User: A proline sits within a helix of this target, a GST N-terminal domain-containing protein from Pleomorphomonas. What does a minibinder need to fit the surface around it?

Target: MSLISENPVLFVKHGCPFCLKVRLYLLEAGLIDTVTLRESRSPEEEDAMKAELSPHLAKVSYPTLRLGDTYMTESDDIIAHFVKEGGPAPAQLPTFQAYVDGPFKQLLALYKENAELKQGA

Starting binder: MKEEEEEREEEKRAKREILEELFEYAEELAEEILEQREKKGQKPSKKVEKFIKKLRELLKYLEELAE

This is the structural model for those sequences.
């Protein structure tokens, strides 16, 4: 287990399915309190988050995990990081698996449909 | 003994709250899709109905765990 002097920071967007995937993993794994959560809920928070992330990422995206001076993107890579540090395997987490195998996949399809409908307007 | 039960119940409620956030977002998205399809004269989406049904099933599952 890696205990750092400062908590990792998880940058999330409210309602984002990939962000919820990581949040659910951390909660069910018992790790949610080891992470500082930053969520974009106001224009000021959004500006601050973008200002911090844009120098370190080719493209600002969510979720992003800050580990000291490094930044990690991609929800599955972030989860894999916590597994490597001693967290439980995602396959052992029934609520997480129910989310990923069910509504998460369908929500991604709905995101695609909505985007296509707006593009064809 | 009671302290451990309270921690388990609190975790279950926290899981439910996270998934309820997803449910709220999904309802908003479904409403957008229905509006866009109506503007184009298209029929309601069966994919949206199926998705909402599956979300309700997952939410009921979490409510049973919290109780």
């Amino acid at each position: 287990m890696s205990l750092i002097s400062e908590n990792p920071v998880l940058f999330v967007k409210h309602g984002c399915p990939f962000c919820l995937k990581v949040r659910l993993y951390l909660l069910e794994a018992g790790l949610i309190d080891t992470v500082t959560l930053r969520e974009s809920r106001s224009p000021e928070e959004e500006d601050a988050m973008k200002a911090e992330l844009s120098p370190h990422l080719a493209k600002v995206s969510y979720p992003t995990l800050r580990l000291g001076d490094t930044y990690m993107t991609e929800s599955d890579d972030i989860i894999a990081h916590f597994v490597k540090e001693g967290g439980p395997a995602p396959a052992q987490l029934p609520t997480f698996q129910a989310y990923v195998d069910g509504p998460f996949k369908q929500l991604l399809a709905l995101y695609k449909e909505n985007a296509e409908l707006k593009q064809g307007a | 003994m009671k302290e451990e039960e309270e921690e388990r119940e609190e975790e279950k409620r926290a899981k439910r709250e996270i998934l309820e956030e997803l449910f709220e977002y999904a309802e908003e998205l479904a409403e957008e899709i229905l509006e866009q399809r109506e503007k184009k004269g298209q029929k309601p989406s069966k994919k949206v109905e199926k998705f909402i049904k599956k979300l309700r099933e997952l939410l009921k599952y979490l409510e049973e765990l919290a109780e």

Model: We can compare each mutated binder with the current lead, the best design so far. All structures and binding outcomes here are computational estimates, and none has been measured.

User: What does K40I do in the binder's first helix?

Model: The starting binder has no reliable pose, so K40's contacts are unknown. Predicted affinity holds steady, and the mutation is dropped. I40 only grazes target L117.

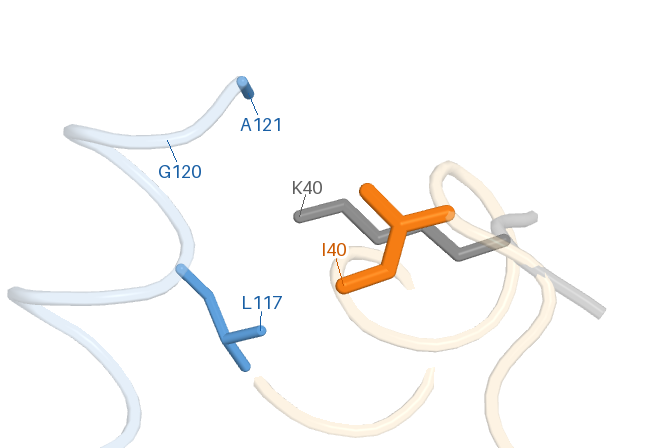
K40I beside target L117, G120 and A121, with the old side chain gray, the new one orange and target residues blue. The close-ups each come from a single predicted structure, whose polar contacts are dashed; a bond that most other predictions lack is treated as absent in the text.

User: And K50Q, in the second helix?

Model: K50 likewise has no known partner. The variant ranks about level and still lacks a dependable pose, so the starting binder stays.

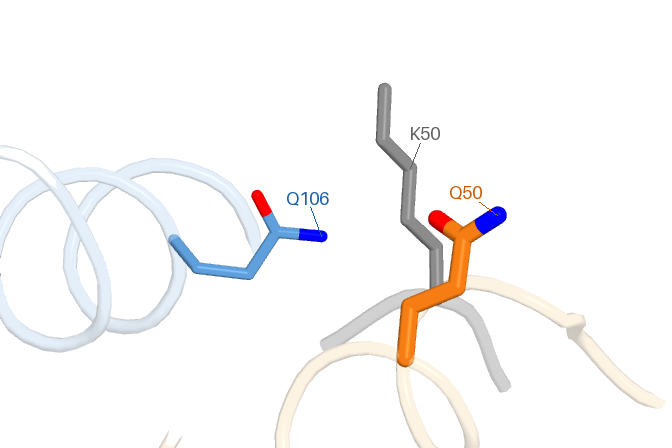
K50Q with target Q106.

User: What about A14L, in the first helix?

Model: A14's contacts are also unknown. Predicted binding is essentially unchanged, and the leucine, which leaves the pose uncertain, is not kept.

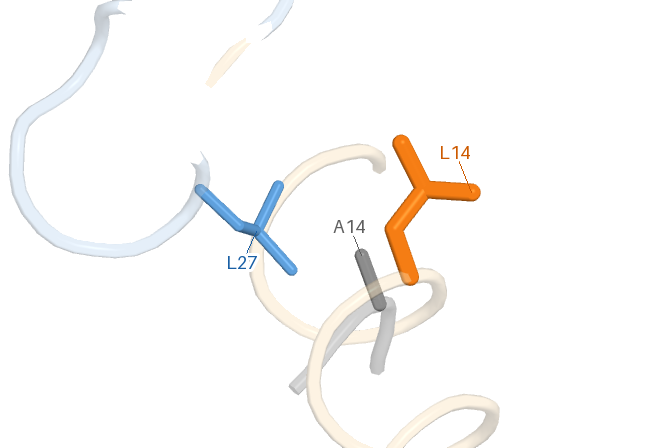
A14L with target L27.

User: This round pairs Q36R with L55F, one in each helix.

Model: Neither original residue can be placed against the target. Predicted affinity rises sharply, making this the current lead. R36 hydrogen-bonds to target N114 and lies against L117 and K118, despite the latter's like charge. F55 rests on the target's helical proline, P103. A polar anchor and a nonpolar contact may together settle the pose, but neither mutation can be credited alone.

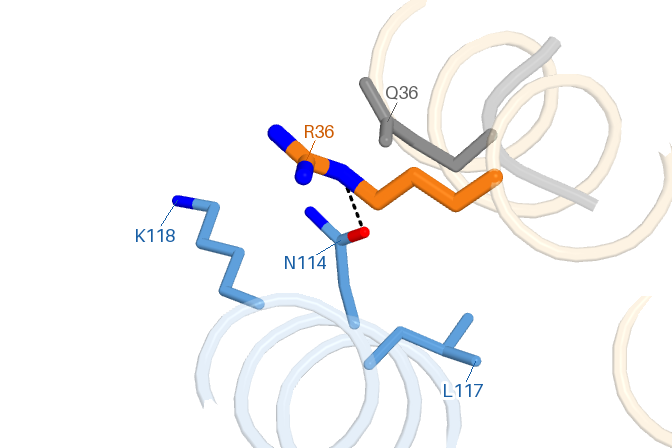
Q36R with target N114, L117 and K118.

User: How does Y25I fare?

Model: Y25, in the first helix, contacts target G15, P17 and L107. The mutation is predicted to improve binding and is carried forward. I25 keeps G15 and L107 but releases P17, while binder A14 gains target I32. A smaller nonpolar side chain may let the helix seat better.

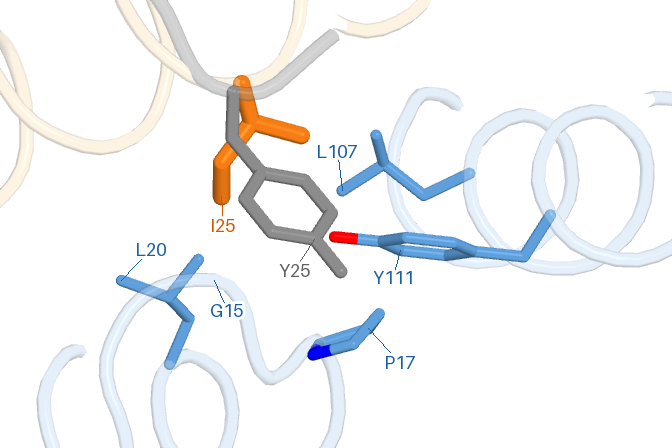
Y25I with target G15, P17, L20, L107 and Y111.

User: What about E11K with L58I?

Model: E11, in the first helix, touches target L27; L58, in the second, spans target A98, Y99 and P103. The pair ranks far lower and is discarded. K11 still reaches L27, but I58 retains only P103, which casts suspicion on position 58.

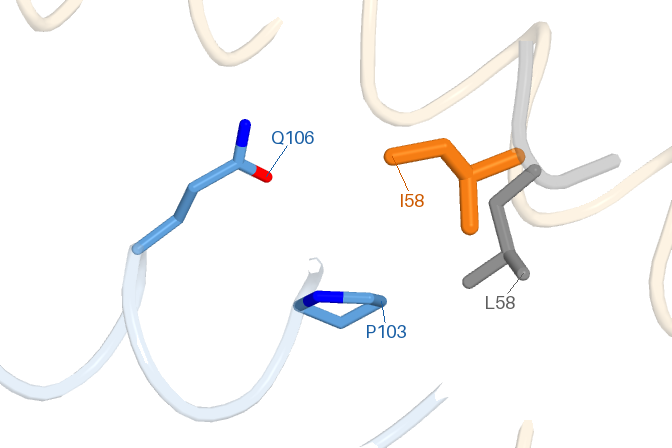
L58I with target P103 and Q106, the old binder overlaid on the new pose.

User: And L58I alone?

Model: Starting from the same leucine contacts, predicted affinity again falls steeply, so L58 stays. This mutation suffices for a large loss, and I58 again holds only target P103. Isoleucine branches nearer the backbone and probably cannot fill the same space.

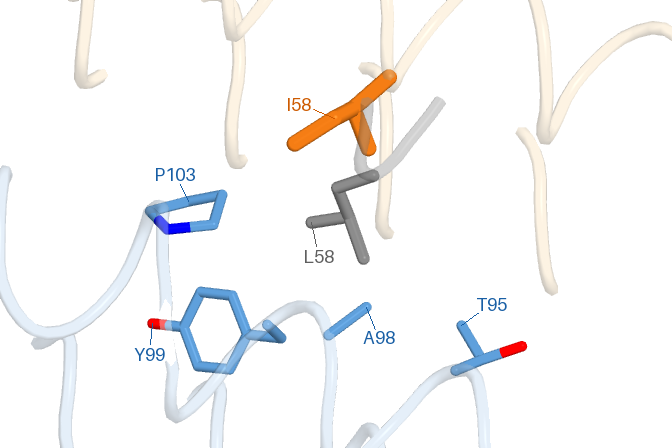
L58I with target T95, A98, Y99 and P103.

User: What happens with R36K?

Model: R36 bonds to target N114 and leans on L117 and K118. Lysine is predicted to impair binding severely and is rejected. It keeps those partners and even adds a bond to N114's backbone, so the local contacts don't explain the loss.

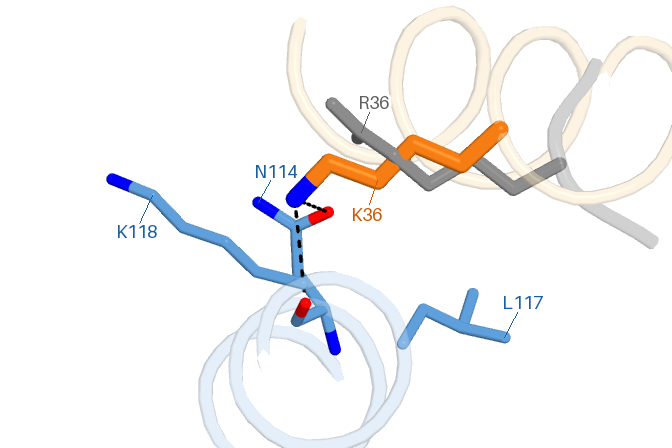
R36K with target N114, L117 and K118.

User: And R36D together with L58R?

Model: These replace the arginine at target N114 and the leucine over target A98, Y99 and P103. The design ranks far below the current lead. D36 loses the hydrogen bond and only brushes L117 and K118, while R58 lies on target G102, P103 and Q106. Shorter reach at 36 and charge at a nonpolar patch could both contribute.

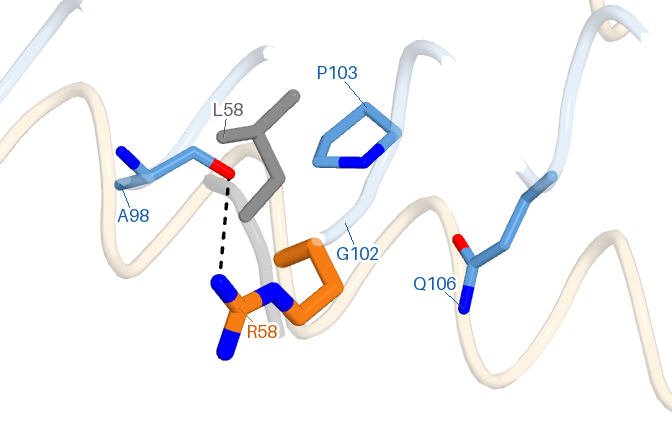
L58R with target A98, G102, P103 and Q106, the old binder overlaid on the new pose.

User: What does Y61W do?

Model: Y61, late in the second helix, covers target P94, T95 and A98. Predicted affinity falls a long way, so tyrosine remains. W61 touches only A98, suggesting that the larger ring fits this surface poorly.

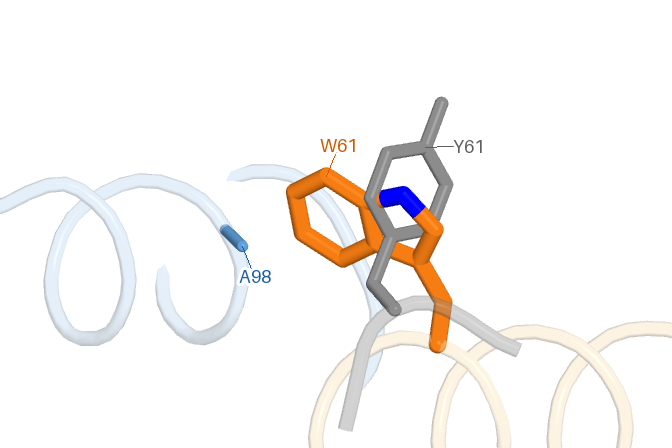
Y61W with target A98, the old binder overlaid on the new pose.

User: How about I33V plus Y61L?

Model: I33, in the first helix, meets target L110, E113, N114 and L117, while Y61 covers the patch just described. The pair is predicted to diminish binding and is set aside. V33 loses L117, and L61 reaches only target T95. Either smaller side chain may leave too much surface uncovered.

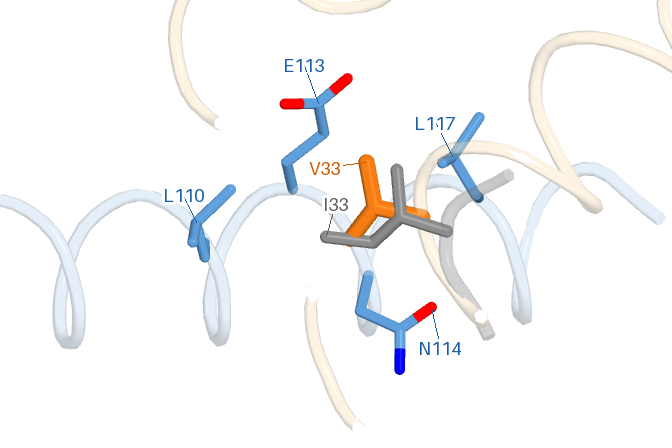
I33V with target L110, E113, N114 and L117.

User: What of K40Q?

Model: In the current lead, K40 rests against target L117. Glutamine ranks lower and is not adopted. It hydrogen-bonds to L117's backbone instead, apparently a poor trade in this pose, although K40I makes no evident difference in the starting binder.

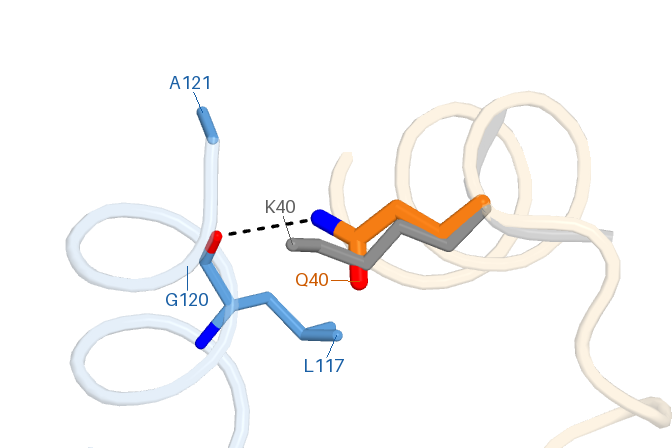
K40Q with target L117, G120 and A121.

User: This round combines E24Y and F51Q.

Model: E24, in the first helix, hydrogen-bonds to target H14; F51, in the second, nestles among target P103, Q106, L107 and L110. Predicted affinity falls heavily, and neither is kept. Y24 finds no stable partner, and Q51 merely skims target Q106, A109 and L110. The lost bond, the lost aromatic packing or both may be responsible.

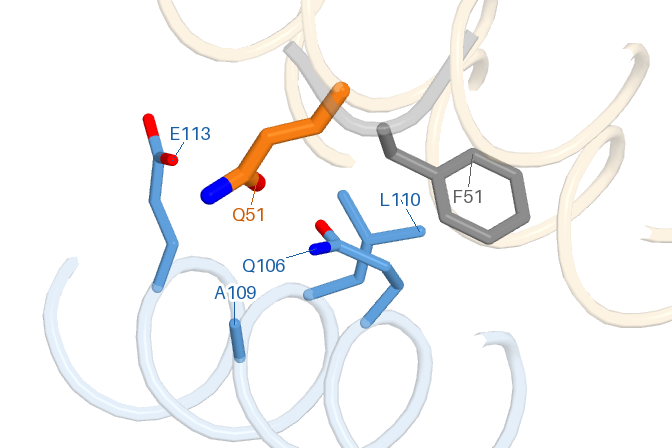
F51Q with target Q106, A109, L110 and E113, the old binder overlaid on the new pose.

User: And V48A?

Model: V48, in the second helix, touches target L110. Alanine is predicted to diminish binding greatly, so valine stays. A48 makes no lasting target contact, probably because a lone methyl cannot reach the leucine.

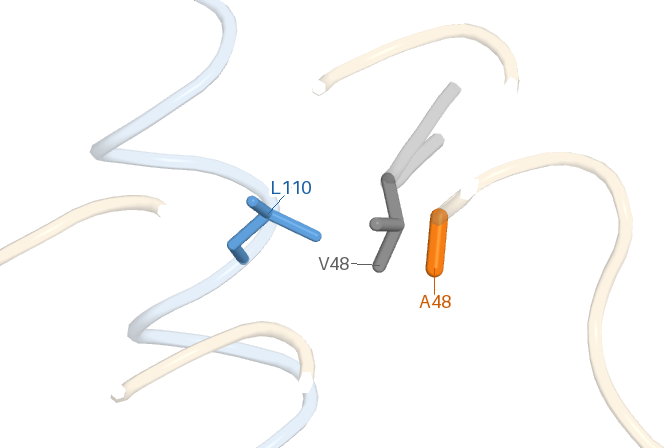
V48A with target L110.

User: What do I33H and R36Y do together?

Model: Both original residues engage target N114 and L117, among others. The variant ranks much lower and is dropped. H33 hydrogen-bonds to N114, while Y36 keeps target L117 and K118 but lacks arginine's bond. Two rigid rings may suit this stretch badly, though their effects cannot be separated.

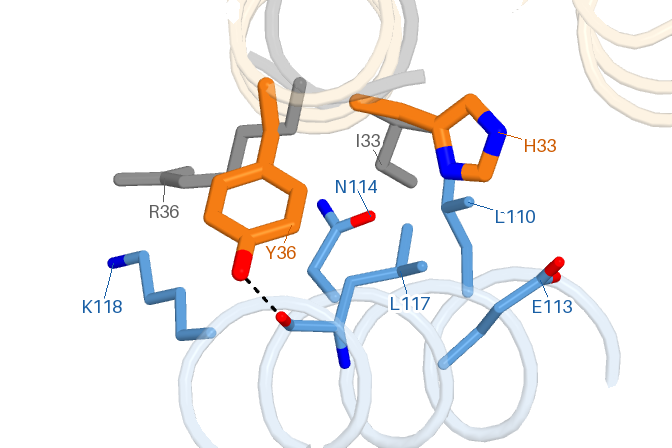
I33H and R36Y with target L110, E113, N114, L117 and K118.

User: How about K15R with R37I, both in the first helix?

Model: K15 grazes target L27, while R37 forms a salt bridge with target E113 and touches L117. The pair is predicted to impair binding substantially, leaving the current lead in place. The pose shifts, R15 just brushes target T95, and I37 has no steady partner. The missing salt bridge is a plausible but unisolated cause.

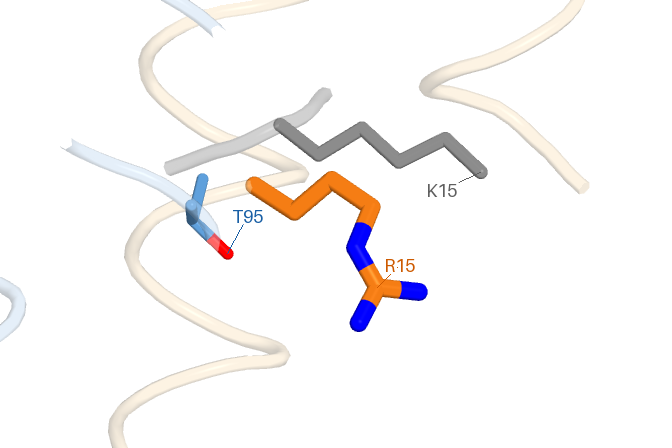
K15R with target T95, the old binder overlaid on the new pose.

User: What happens with L29I?

Model: L29, in the first helix, contacts target L110, Y111 and N114. Isoleucine is predicted to boost binding and joins the current lead. Its partners are the same, but binder L22 gains target Y99 and binder F55 regains target P103, while binder K54 loses target Q106. The different branching may subtly adjust how both helices sit.

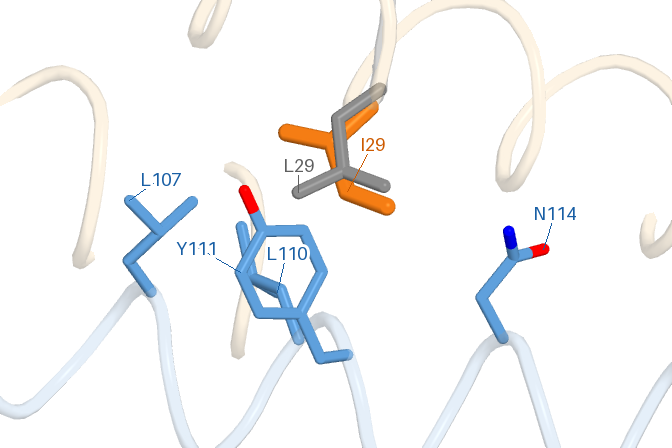
L29I with target L107, L110, Y111 and N114.

User: And L62I?

Model: L62, in the second helix, lies against target T95. Predicted affinity hardly moves, and leucine is retained. I62 only skims target L24 and T95, so close packing here may matter little.

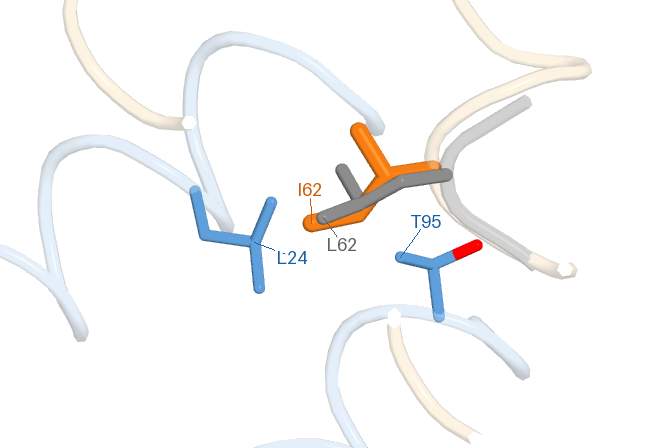
L62I with target L24 and T95.

User: Which design comes out best overall?

Model: The one carrying Y25I, L29I, Q36R and L55F, which ranks far higher than the start and has a confidently predicted interface.

Its sequence: MKEEEEEREEEKRAKREILEELFEIAEEIAEEILERREKKGQKPSKKVEKFIKKFRELLKYLEELAE

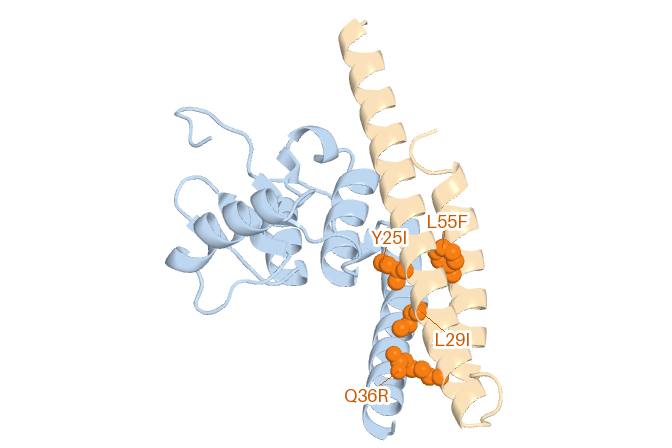
The final complex, with the target pale blue, the binder pale orange and side chains that differ from the start as orange spheres.

User: So what does this target want from a binder?

Model: The predictions favor closely fitted nonpolar side chains along the target's surface from P94 to Y111. On the binder, that means isoleucine at 25 and 29, valine at 48, leucine at 58 and tyrosine at 61. Binder I33, F51 and F55 fit the pattern, though their evidence comes only from paired mutations.

Beside that surface, the predictions favor long, positively charged binder residues: arginine specifically at 36 for target N114, lysine at 40 against target L117, and probably arginine at 37 for target E113.

They disfavor shrinking binder position 48, putting isoleucine at 58 or enlarging the ring at 61, and probably polar replacements at 51 and 58. Chemical similarity is no guarantee: the same leucine-to-isoleucine mutation is predicted to help at 29, hurt badly at 58 and change little at 62.